Substitutions in an antibody Fv against an Actinomyces flavodoxin-like protein

The target was a flavodoxin-like domain-containing protein from Actinomyces: MATALIVVESYFGNTRLIAEAVAAGMIEGGVDTQVVDVSQAPSALPADLDLLVLGAPTHNRGLPTAVSRTKAREQAGSGEASPGIGEWLATTAIPASTDAAAFDTVISKGWLSGSAAKAIAKALQRHQGRRTSSVRSFVVTASKGPLADGEKTDAHSWGRELAASANGR

The starting Fv, numbered sequentially along each chain, was: VH: QVQLVQSGAEVKKPGASVKVSCKASGYIPRRVSFHWVRQAPGQGLEWMGYIYFLSGDTKYNEKFKGKATMTSDTSASTAYMELSSLRSDDTAVYYCARNEDPRFSGLEYWGQGTTVTVSS VL: DIVMTQSPSTLSASVGDRVTITCKASQSISDKLAWYQQKPGKAPKLLISDADLLRSGVPSRFSGSGSGTEFTLTISSLQPDDFATYFCQQVYSLPHTFGQGTKLEIK

Co-folded model of the target and the binder:
């Protein structure tokens, strides 16, 4: 049975909701899938992990930065500082046989101005030599949400697509 | 497992019209666009425009405005392109193609192409 | 419209050669460039997005670089499967223009 890990960075819950919908689709497709917040993500990945899925909200055209995280935590009422997806990727070795996929959430007003998913894809290639097998963007209506209509359904369907690909190898 | 399957080859006389279909398998994400690209015999690729599948919003290359009309039928998972007032120089292969995500450059999925031949 | 000019128009090379294809934009397009491979009678295949992102299933001998107005596609060691026509496409502004193509031939 194929195994997957979804590592997500989220401040208002919307990116986490997408990660959970993706996981539900993957589990329905027969892939053993866990979702972890980046602050709780392991520093060593199992050698037999088949798929790693990375998700982050888009901040200011890319991945969250220390400054943008601080602002988001203040707005969310959370005080705990922690590294994000970018920092985690820089220090975590991904097994050679593990495929990667990426997603982001983005506010509709800034739809084409930048992409955390693109930044993840470039970081995977630059630092890990890894190609990103699939990417998706999901829209939030405002910084605190909610998700735009239909985004959870799209995420679930994408999870089924990822599972079909993983099982078809 | 996204596949785009286009309608078959067409032979038309000048002045006629033709409607090419492009049926997508699998789930169609809300934010993707379907593009039409033409290739005249022995020539390169020419971008014609795109349609956002769910909303039906279109953007046309100005060269093809009035010539091409793009539509979508969400219930049939099918995009269409109609070419009107056909001329012999409209003879080409017409591809439909879809991005994976609008935030990434390029068209990940392509139909097999539909050959349209216009001859008198 | 942004004009995309590829060079050379035709390139003859042998298996094992390193080849470079250049695409020049008439104005800056940032990194908003895709590379495609097309074999006779087939639809184009996306190789590279955003100037330097290799797509899944594309061999590692392919690489892309550049930003602004000048971009390159490099094949580090040609294989028989690589003889095809290559196109760049800008997606910075409408219309999303293609380059005229580079035919890579065996010789």
């Amino acid at each position: 049975m194929a195994t997957a890990l979804i590592v997500v960075e989220s401040y208002f819950g919307n990116t986490r909701l997408i990660a959970e919908a993706v996981a539900a689709g993957m589990i329905e497709g027969g892939v053993d899938t866990q979702v972890v917040d980046v602050s709780q993500a392991p520093s060593a990945l199992p050698a037999d992990l088949d798929l790693l899925v990375l998700g982050a909200p888009t901040h200011n055209r890319g991945l969250p930065t220390a400054v943008s995280r601080t602002k988001a935590r203040e707005q969310a009422g959370s005080g705990e500082a922690s590294p994000g997806i970018g920092e985690w990727l820089a220090t975590t070795a991904i097994p050679a046989s593990t495929d990667a996929a990426a997603f982001d959430t983005v506010i509709s007003k800034g739809w084409l101005s930048g992409s955390a998913a693109k930044a993840i894809a470039k970081a995977l290639q630059r630092h890990q030599g890894r190609r990103t097998s699939s990417v998706r963007s999901f829209v939030v209506t405002a910084s605190k949400g909610p998700l735009a209509d239909g985004e959870k359904t799209d995420a679930h369907s994408w999870g089924r697509e990822l599972a079909a690909s993983a099982n078809g190898r | 497992q996204v596949q785009l399957v286009q309608s078959g080859a067409e032979v038309k006389k000048p002045g006629a019209s033709v409607k090419v279909s492009c049926k997508a398998s699998g789930y169609i994400p809300r934010r993707v666009s379907f593009h039409w690209v033409r290739q005249a015999p022995g020539q390169g690729l020419e971008w014609m425009g795109y349609i956002y599948f769910l909303s039906g919003d279109t953007k046309y290359n100005e060269k093809f405005k009035g010539k091409a009309t793009m539509t979508s039928d969400t219930s049939a998972s099918t995009a269409y392109m109609e070419l009107s007032s056909l001329r012999s120089d409209d003879t080409a292969v017409y591809y439909c193609a879809r991005n994976e995500d609008p935030r990434f450059s390029g068209l990940e999925y392509w139909g097999q192409g539909t050959t349209v031949t216009v001859s008198s | 419209d942004i004009v995309m000019t590829q060079s050379p128009s035709t390139l003859s090379a042998s298996v094992g050669d390193r080849v470079t294809i250049t695409c020049k934009a008439s104005q800056s397009i940032s990194d908003k460039l895709a590379w495609y491979q097309q074999k006779p009678g087939k639809a184009p295949k996306l190789l590279i997005s955003d100037a330097d992102l290799l797509r899944s299933g594309v061999p590692s001998r392919f690489s892309g670089s550049g930003s602004g107005t000048e971009f390159t596609l490099t094949i580090s060691s040609l294989q028989p499967d690589d003889f095809a026509t290559y196109f760049c496409q800008q997606v910075y502004s409408l219309p999303h223009t293609f380059g005229q193509g580079t035919k890579l031939e065996i010789k």

All structures and outcomes described here were computed, and none was tested by experiment.

The first variant combined light D31E and light D52H, and it ranked far worse than the starting design, which remained the baseline. Light D31 had formed salt bridges with target K118 and K122, while light D52 had paired with K122 and hydrogen bonded through its backbone to target Q125. The variant could not be placed reliably on the target. Lengthening one acid and removing the other may have spoiled the fit to the lysines.

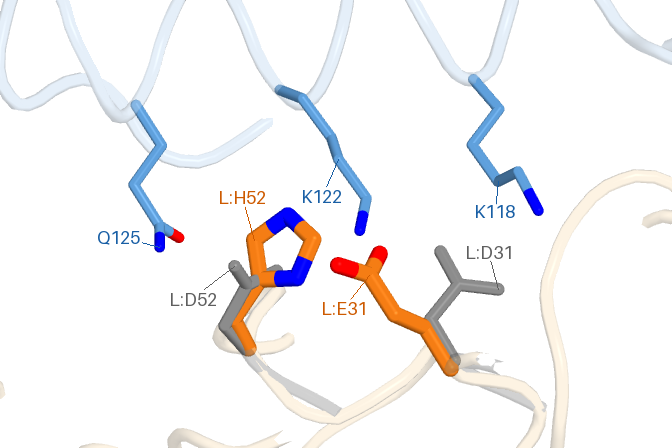
Light D31E and D52H are laid onto the baseline pose near target K118, K122 and Q125, with old side chains gray, new ones orange and target residues blue. Throughout, dashed lines are the polar contacts of just the one model drawn; some don't hold up in repeat predictions, and the text doesn't count them.

With heavy F104E, computed binding went down sharply. The phenylalanine, in CDR-H3, had rested against target A117, K118, A121 and V135, a largely nonpolar patch. No dependable binding geometry emerged for the glutamate. Even with a lysine nearby, burying a carboxylate in place of an aromatic ring was probably too costly.

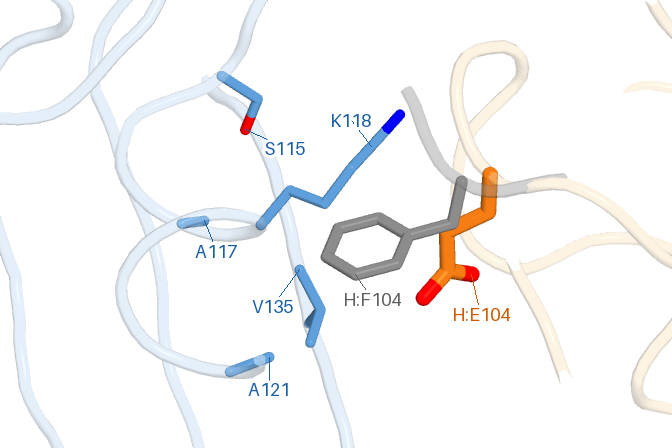
Heavy F104E is shown with target A117, K118, A121 and V135.

Heavy R103L was expected to be a weaker binder. The arginine had formed a salt bridge with target D104, lain against target V106, W111 and S115, and hydrogen bonded to the backbone of W111 and G114. Leucine merely touched target S137, and a backbone hydrogen bond from light D50 to target K122 also disappeared. The site appeared to need a polar tip, which leucine lacks.

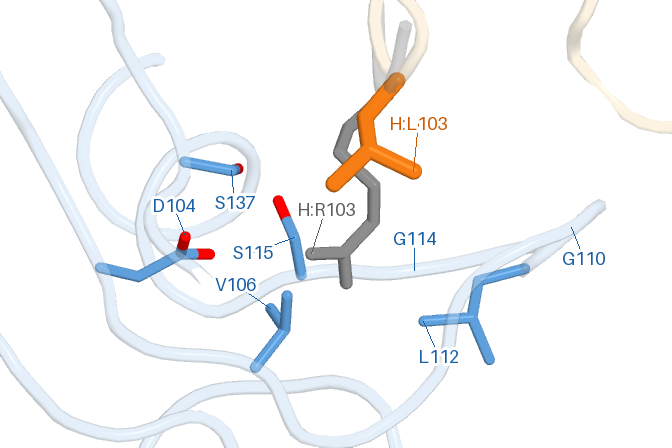
Heavy R103L is shown with target D104, V106, G114, S115 and S137.

Predicted affinity decreased greatly with heavy R30D. This CDR-H1 arginine had sat against target G150 and D154, and without it the binding mode became uncertain. Because target D149, E151 and D154 made the area acidic, repulsion of the new aspartate was a plausible cause.

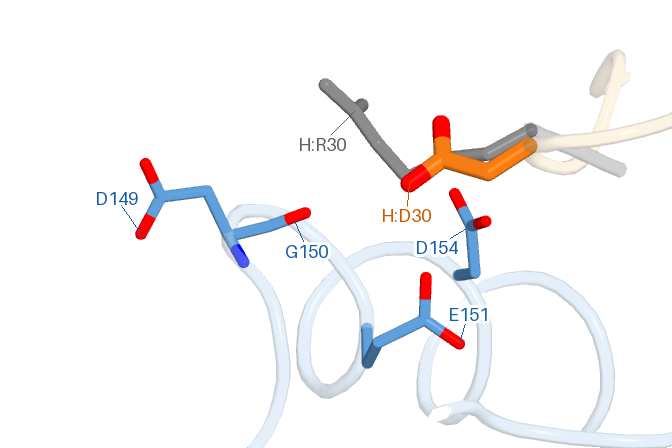
Heavy R30D is laid onto the baseline pose beside target D149, G150, E151 and D154.

The pairing of heavy R103S with light L53D was computed to be highly unfavorable. Serine was presumably too short to reach the arginine's partners, and aspartate put a charge where light L53 had made nonpolar contact with target A121 and K122. The modelled complex was unreliable, and the loss could not be assigned to either substitution.

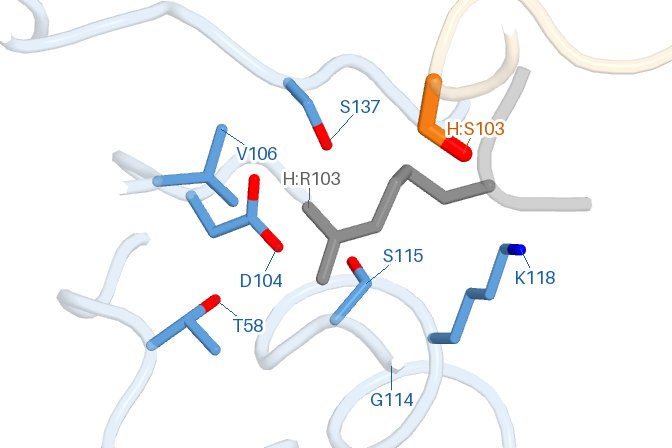
Heavy R103S is shown with target D104, V106, G114 and S115.

Heavy R30P ranked far below the baseline. No trustworthy structure showed what became of the contacts with target G150 and D154. Proline restricts the backbone and may have distorted the loop. It also added no negative charge, which suggested that repulsion was not the only way to lose ground here and that the arginine itself mattered.

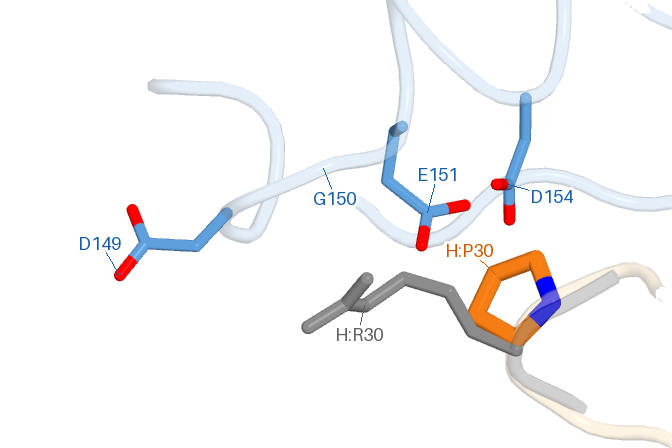
Heavy R30P is superimposed on the baseline pose near target G150, E151 and D154.

When heavy R30Y was combined with heavy D101S, computed binding went down steeply. Heavy D101 had lain against target R136 and hydrogen bonded to the side chain and backbone of target S137. The variant had no well-defined placement. The result fitted a preference for arginine at heavy position 30, although the serine could also have been responsible.

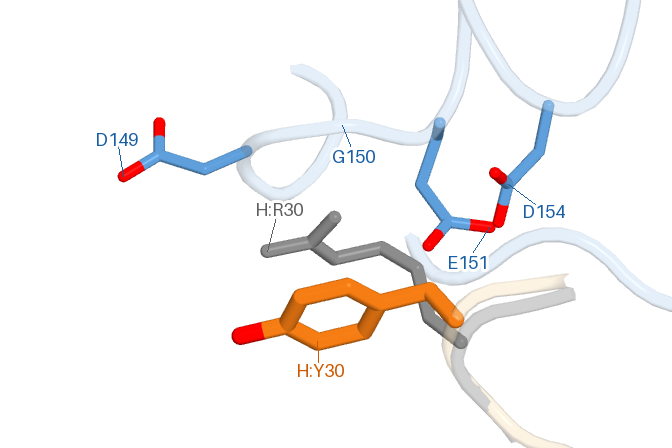
Heavy R30Y is shown with target D149, G150, E151 and D154.

A variant carrying heavy Y27H and light R55G ranked worse. Heavy Y27 had hydrogen bonded to target D154 and leaned on D154 and S157, whereas the smaller histidine kept only the S157 contact. Heavy E100 also lost its hydrogen bond to the backbone of target V135. Light position 55 only grazed target R131 before and after, so the tyrosine seemed the likelier source of the loss, though it was not tested alone.

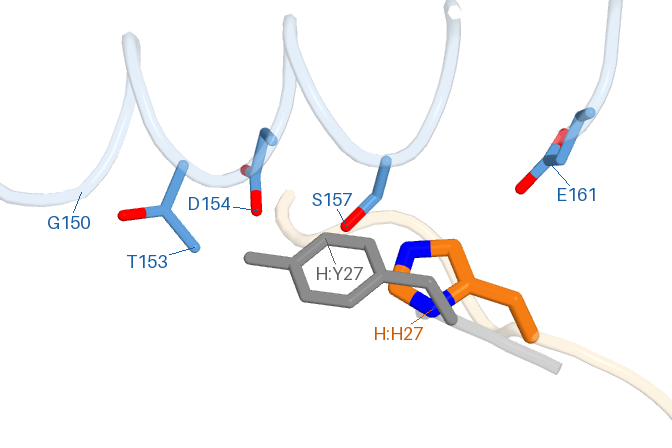
Heavy Y27H is shown with target T153, D154 and S157.

Light D31K together with light L53A was expected to give a much weaker binder. The lysine put a positive charge where aspartate had paired with target K118 and K122, and the alanine removed most of the side chain that had covered target A121 and K122. Repulsion and lost packing were both reasonable explanations, but the predicted structure was too uncertain to confirm either.

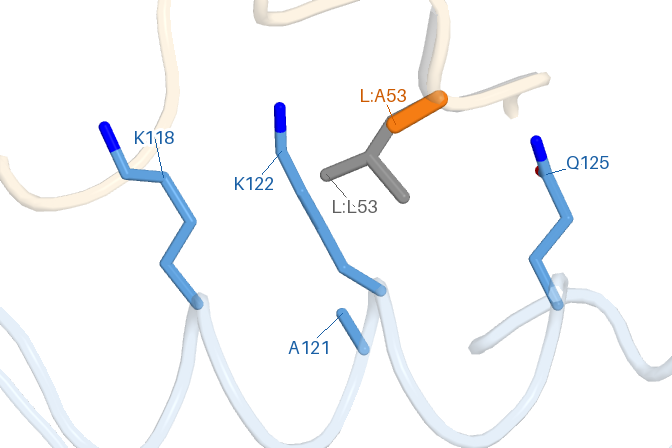
Light L53A is laid onto the baseline pose near target K118, A121, K122 and Q125.

Heavy R31I brought a large decrease in predicted affinity. The arginine had done double duty, touching target W111 and V139 while forming a salt bridge with target E151. No convincing complex was obtained with isoleucine, which offered nonpolar surface but lacked the charge and probably the reach.

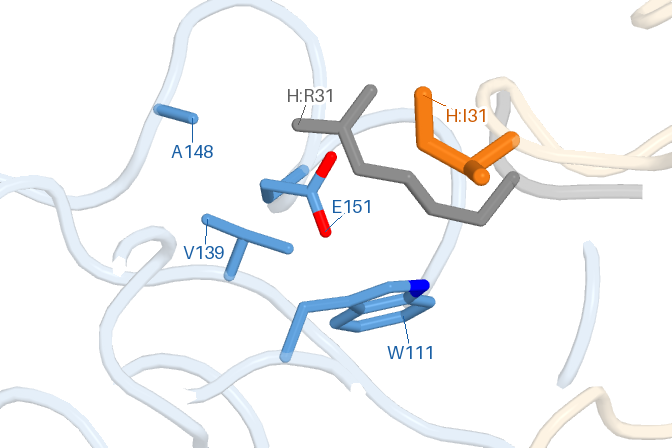
Heavy R31I is superimposed on the baseline pose beside target W111, V139 and E151.

The neighboring substitutions light D52N and light L53N were computed to be strongly unfavorable. The first removed the charge that had paired with target K122, and the second put a polar amide in place of the leucine against target A121 and K122. The Fv's position could not be established, and either change might have been to blame. The starting design was still the baseline.

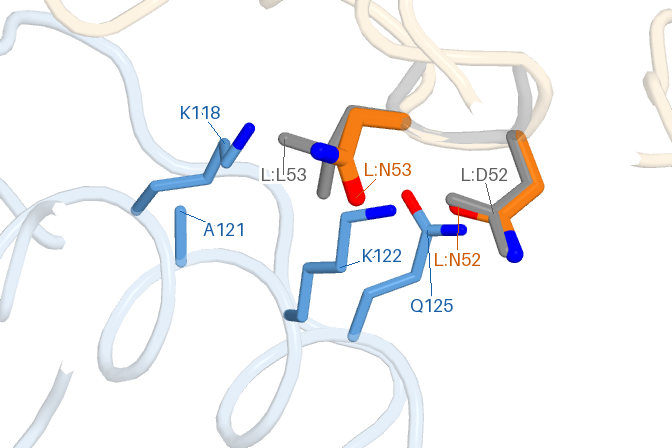
Light D52N and L53N are laid onto the baseline pose near target A121, K122 and Q125.

With heavy D101N, computed binding went up greatly, and this variant became the baseline. Asparagine kept the contact with target R136 and the hydrogen bond to the S137 side chain, gave up the bond to the S137 backbone, and added packing against target V135. So modest an exchange did not explain so large a gain. Possibly a neutral amide was cheaper to remove from water than a carboxylate.

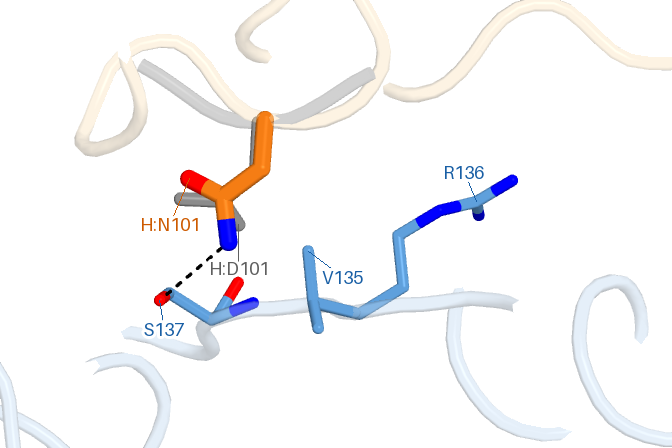
Heavy D101N is shown with target V135, R136 and S137.

On this baseline, heavy R103K decreased predicted affinity and was not kept. Lysine preserved the hydrogen bonds to the backbone of target W111 and G114 and the contact with target S115. However, it lost the arginine's salt bridge with target D104, its packing against V106 and W111, and a hydrogen bond to S137. In this setting, positive charge alone apparently could not replace the broad guanidinium group.

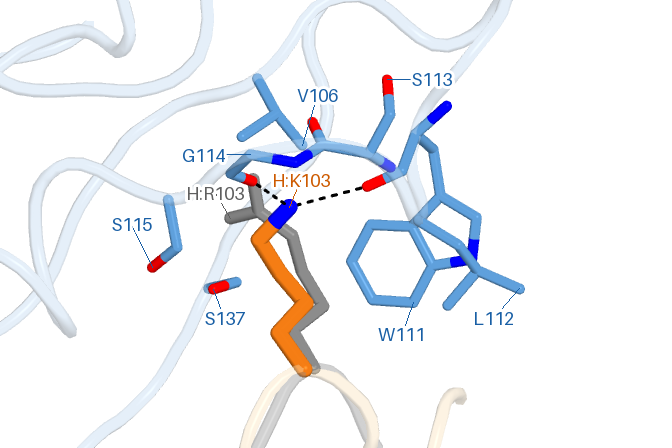
Heavy R103K is shown with target V106, W111, G114, S115 and S137.

The variant with heavy P29Y and light H96F ranked better, and both substitutions joined the baseline. Heavy P29 had only brushed target R136 and D154, but the tyrosine lay against target R136, D154, S157 and W158 and hydrogen bonded to E161. In CDR-L3, light F96 reached target W111, where the histidine had made no lasting contact. Both rings plausibly filled unused space, although their contributions were not separated.

The surrounding interface shifted too. Hydrogen bonds appeared between the heavy E100 backbone and target R136, heavy R103 and the target S108 backbone, and light K32 and the target W111 backbone. Heavy R98 no longer sat close to the like charge of target R136, while heavy R31 lost touch with target W111 and heavy E100 lost its bond to target S134.

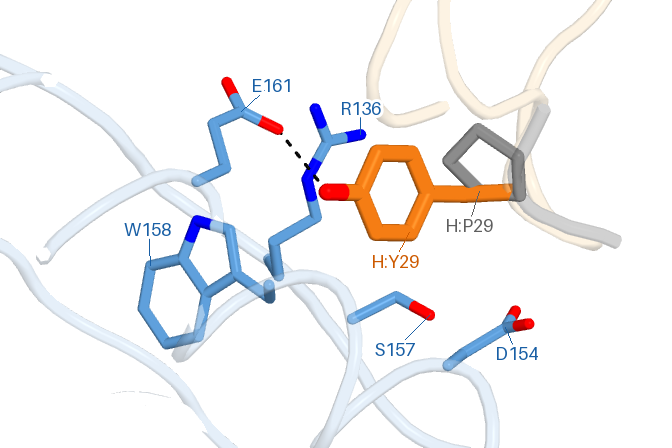
Heavy P29Y is shown with target R136, D154, S157, W158 and E161.

Light D52T was expected to be a far weaker binder and was not carried forward. Threonine retained the backbone hydrogen bond to target Q125 but lost the salt bridge with target K122, and light D50 lost its backbone bond to that lysine. Heavy E100 gained hydrogen bonds to target S134 and V135, while heavy R98 again approached target R136. As a single substitution, this gave the clearest indication that the acid at light position 52 mattered.

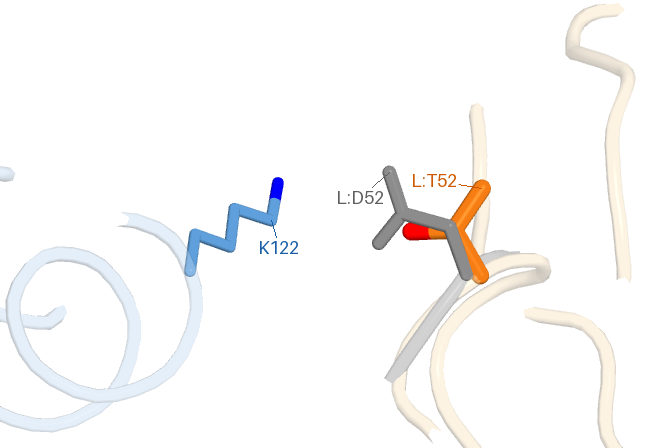
Light D52T is shown with target K122.

Heavy R103K was then made in the baseline containing heavy Y29 and light F96, where predicted affinity increased and the lysine was retained. Here the arginine already lacked its salt bridge with target D104 and its contacts with target W111. Lysine matched its packing against target V106 and S115 and its hydrogen bonds to the S108 and G114 backbone, and added bonds to the G110 backbone and to S113. Heavy R30 lost a bond to the backbone of target D149. The same substitution thus had opposite effects in two backgrounds, probably because the shifted interface left less to lose by removing arginine.

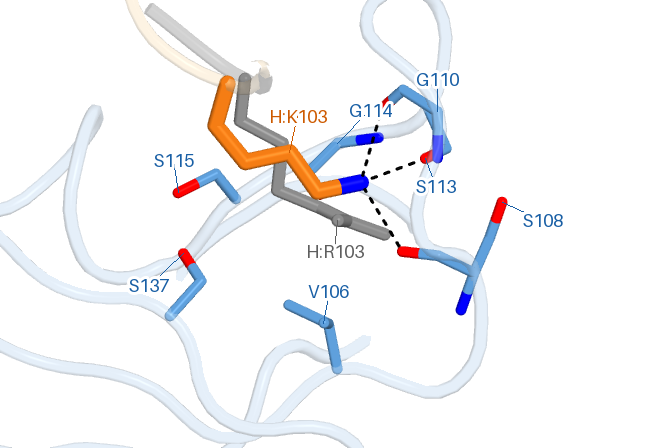
Heavy R103K is shown with target V106, S108, G110, S113, G114 and S115.

Heavy N101S was computed to be unfavorable, leaving the baseline unchanged. The asparagine had hydrogen bonded to target S137, whereas the shorter serine scarcely reached target V135 and S137. Heavy P102 also lost contact with target W111, although heavy E100 gained a bond to target S134. Neutrality alone therefore seemed insufficient without the length to reach S137.

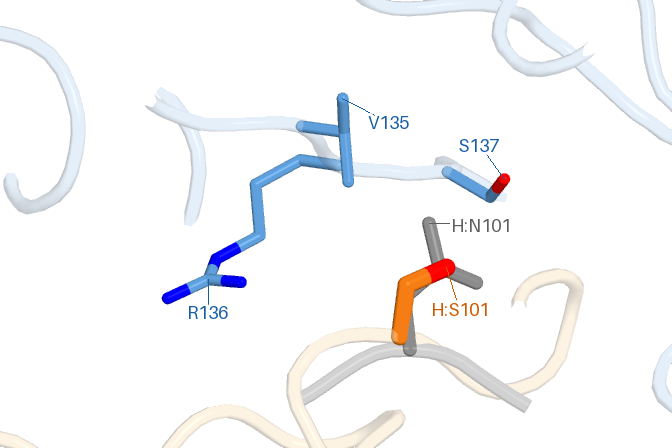
Heavy N101S is shown with target V135, R136 and S137.

The best design, which ranked far better than the start and had a confidently predicted interface, carried heavy P29Y, D101N and R103K and light H96F: VH: QVQLVQSGAEVKKPGASVKVSCKASGYIYRRVSFHWVRQAPGQGLEWMGYIYFLSGDTKYNEKFKGKATMTSDTSASTAYMELSSLRSDDTAVYYCARNENPKFSGLEYWGQGTTVTVSS VL: DIVMTQSPSTLSASVGDRVTITCKASQSISDKLAWYQQKPGKAPKLLISDADLLRSGVPSRFSGSGSGTEFTLTISSLQPDDFATYFCQQVYSLPFTFGQGTKLEIK

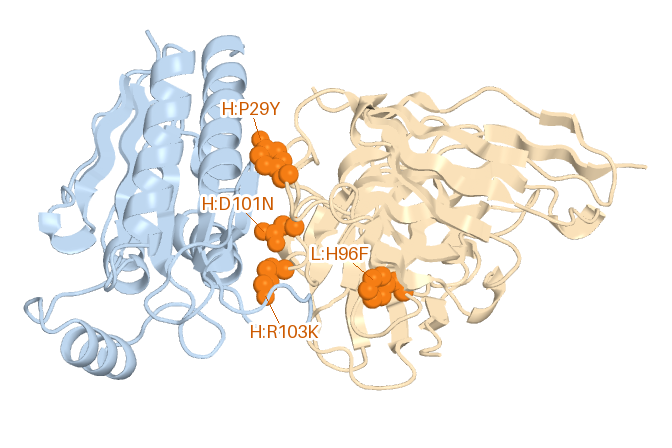
The whole final complex is shown with the target pale blue, the Fv pale orange and the side chains that differ from the start as orange spheres.

Overall, the predictions favored a binder that met two oppositely charged helical surfaces with complementary charges. Arginines at heavy positions 30 and 31 faced target D154 and E151, and aspartates at light positions 31, 50 and 52 faced target K118 and K122. Nonpolar side chains suited the patch around target A121, which was covered by heavy F104 and light L53. Aromatic rings were favored at heavy positions 27 and 29, along target D154 and S157, and at light position 96, against target W111, although these positions, like light 31 and 53, were only changed in pairs.

In CDR-H3, the predictions preferred a neutral amide able to reach target S137 at heavy position 101. At heavy position 103 they preferred a long, positive hydrogen bond donor for the target loop from S108 to S115, with the choice of lysine or arginine depending on the rest of the interface. They argued against replacing the CDR-H1 arginines, removing the acid at light position 52, putting an acid in place of heavy F104, and shortening the polar side chains at heavy positions 101 and 103.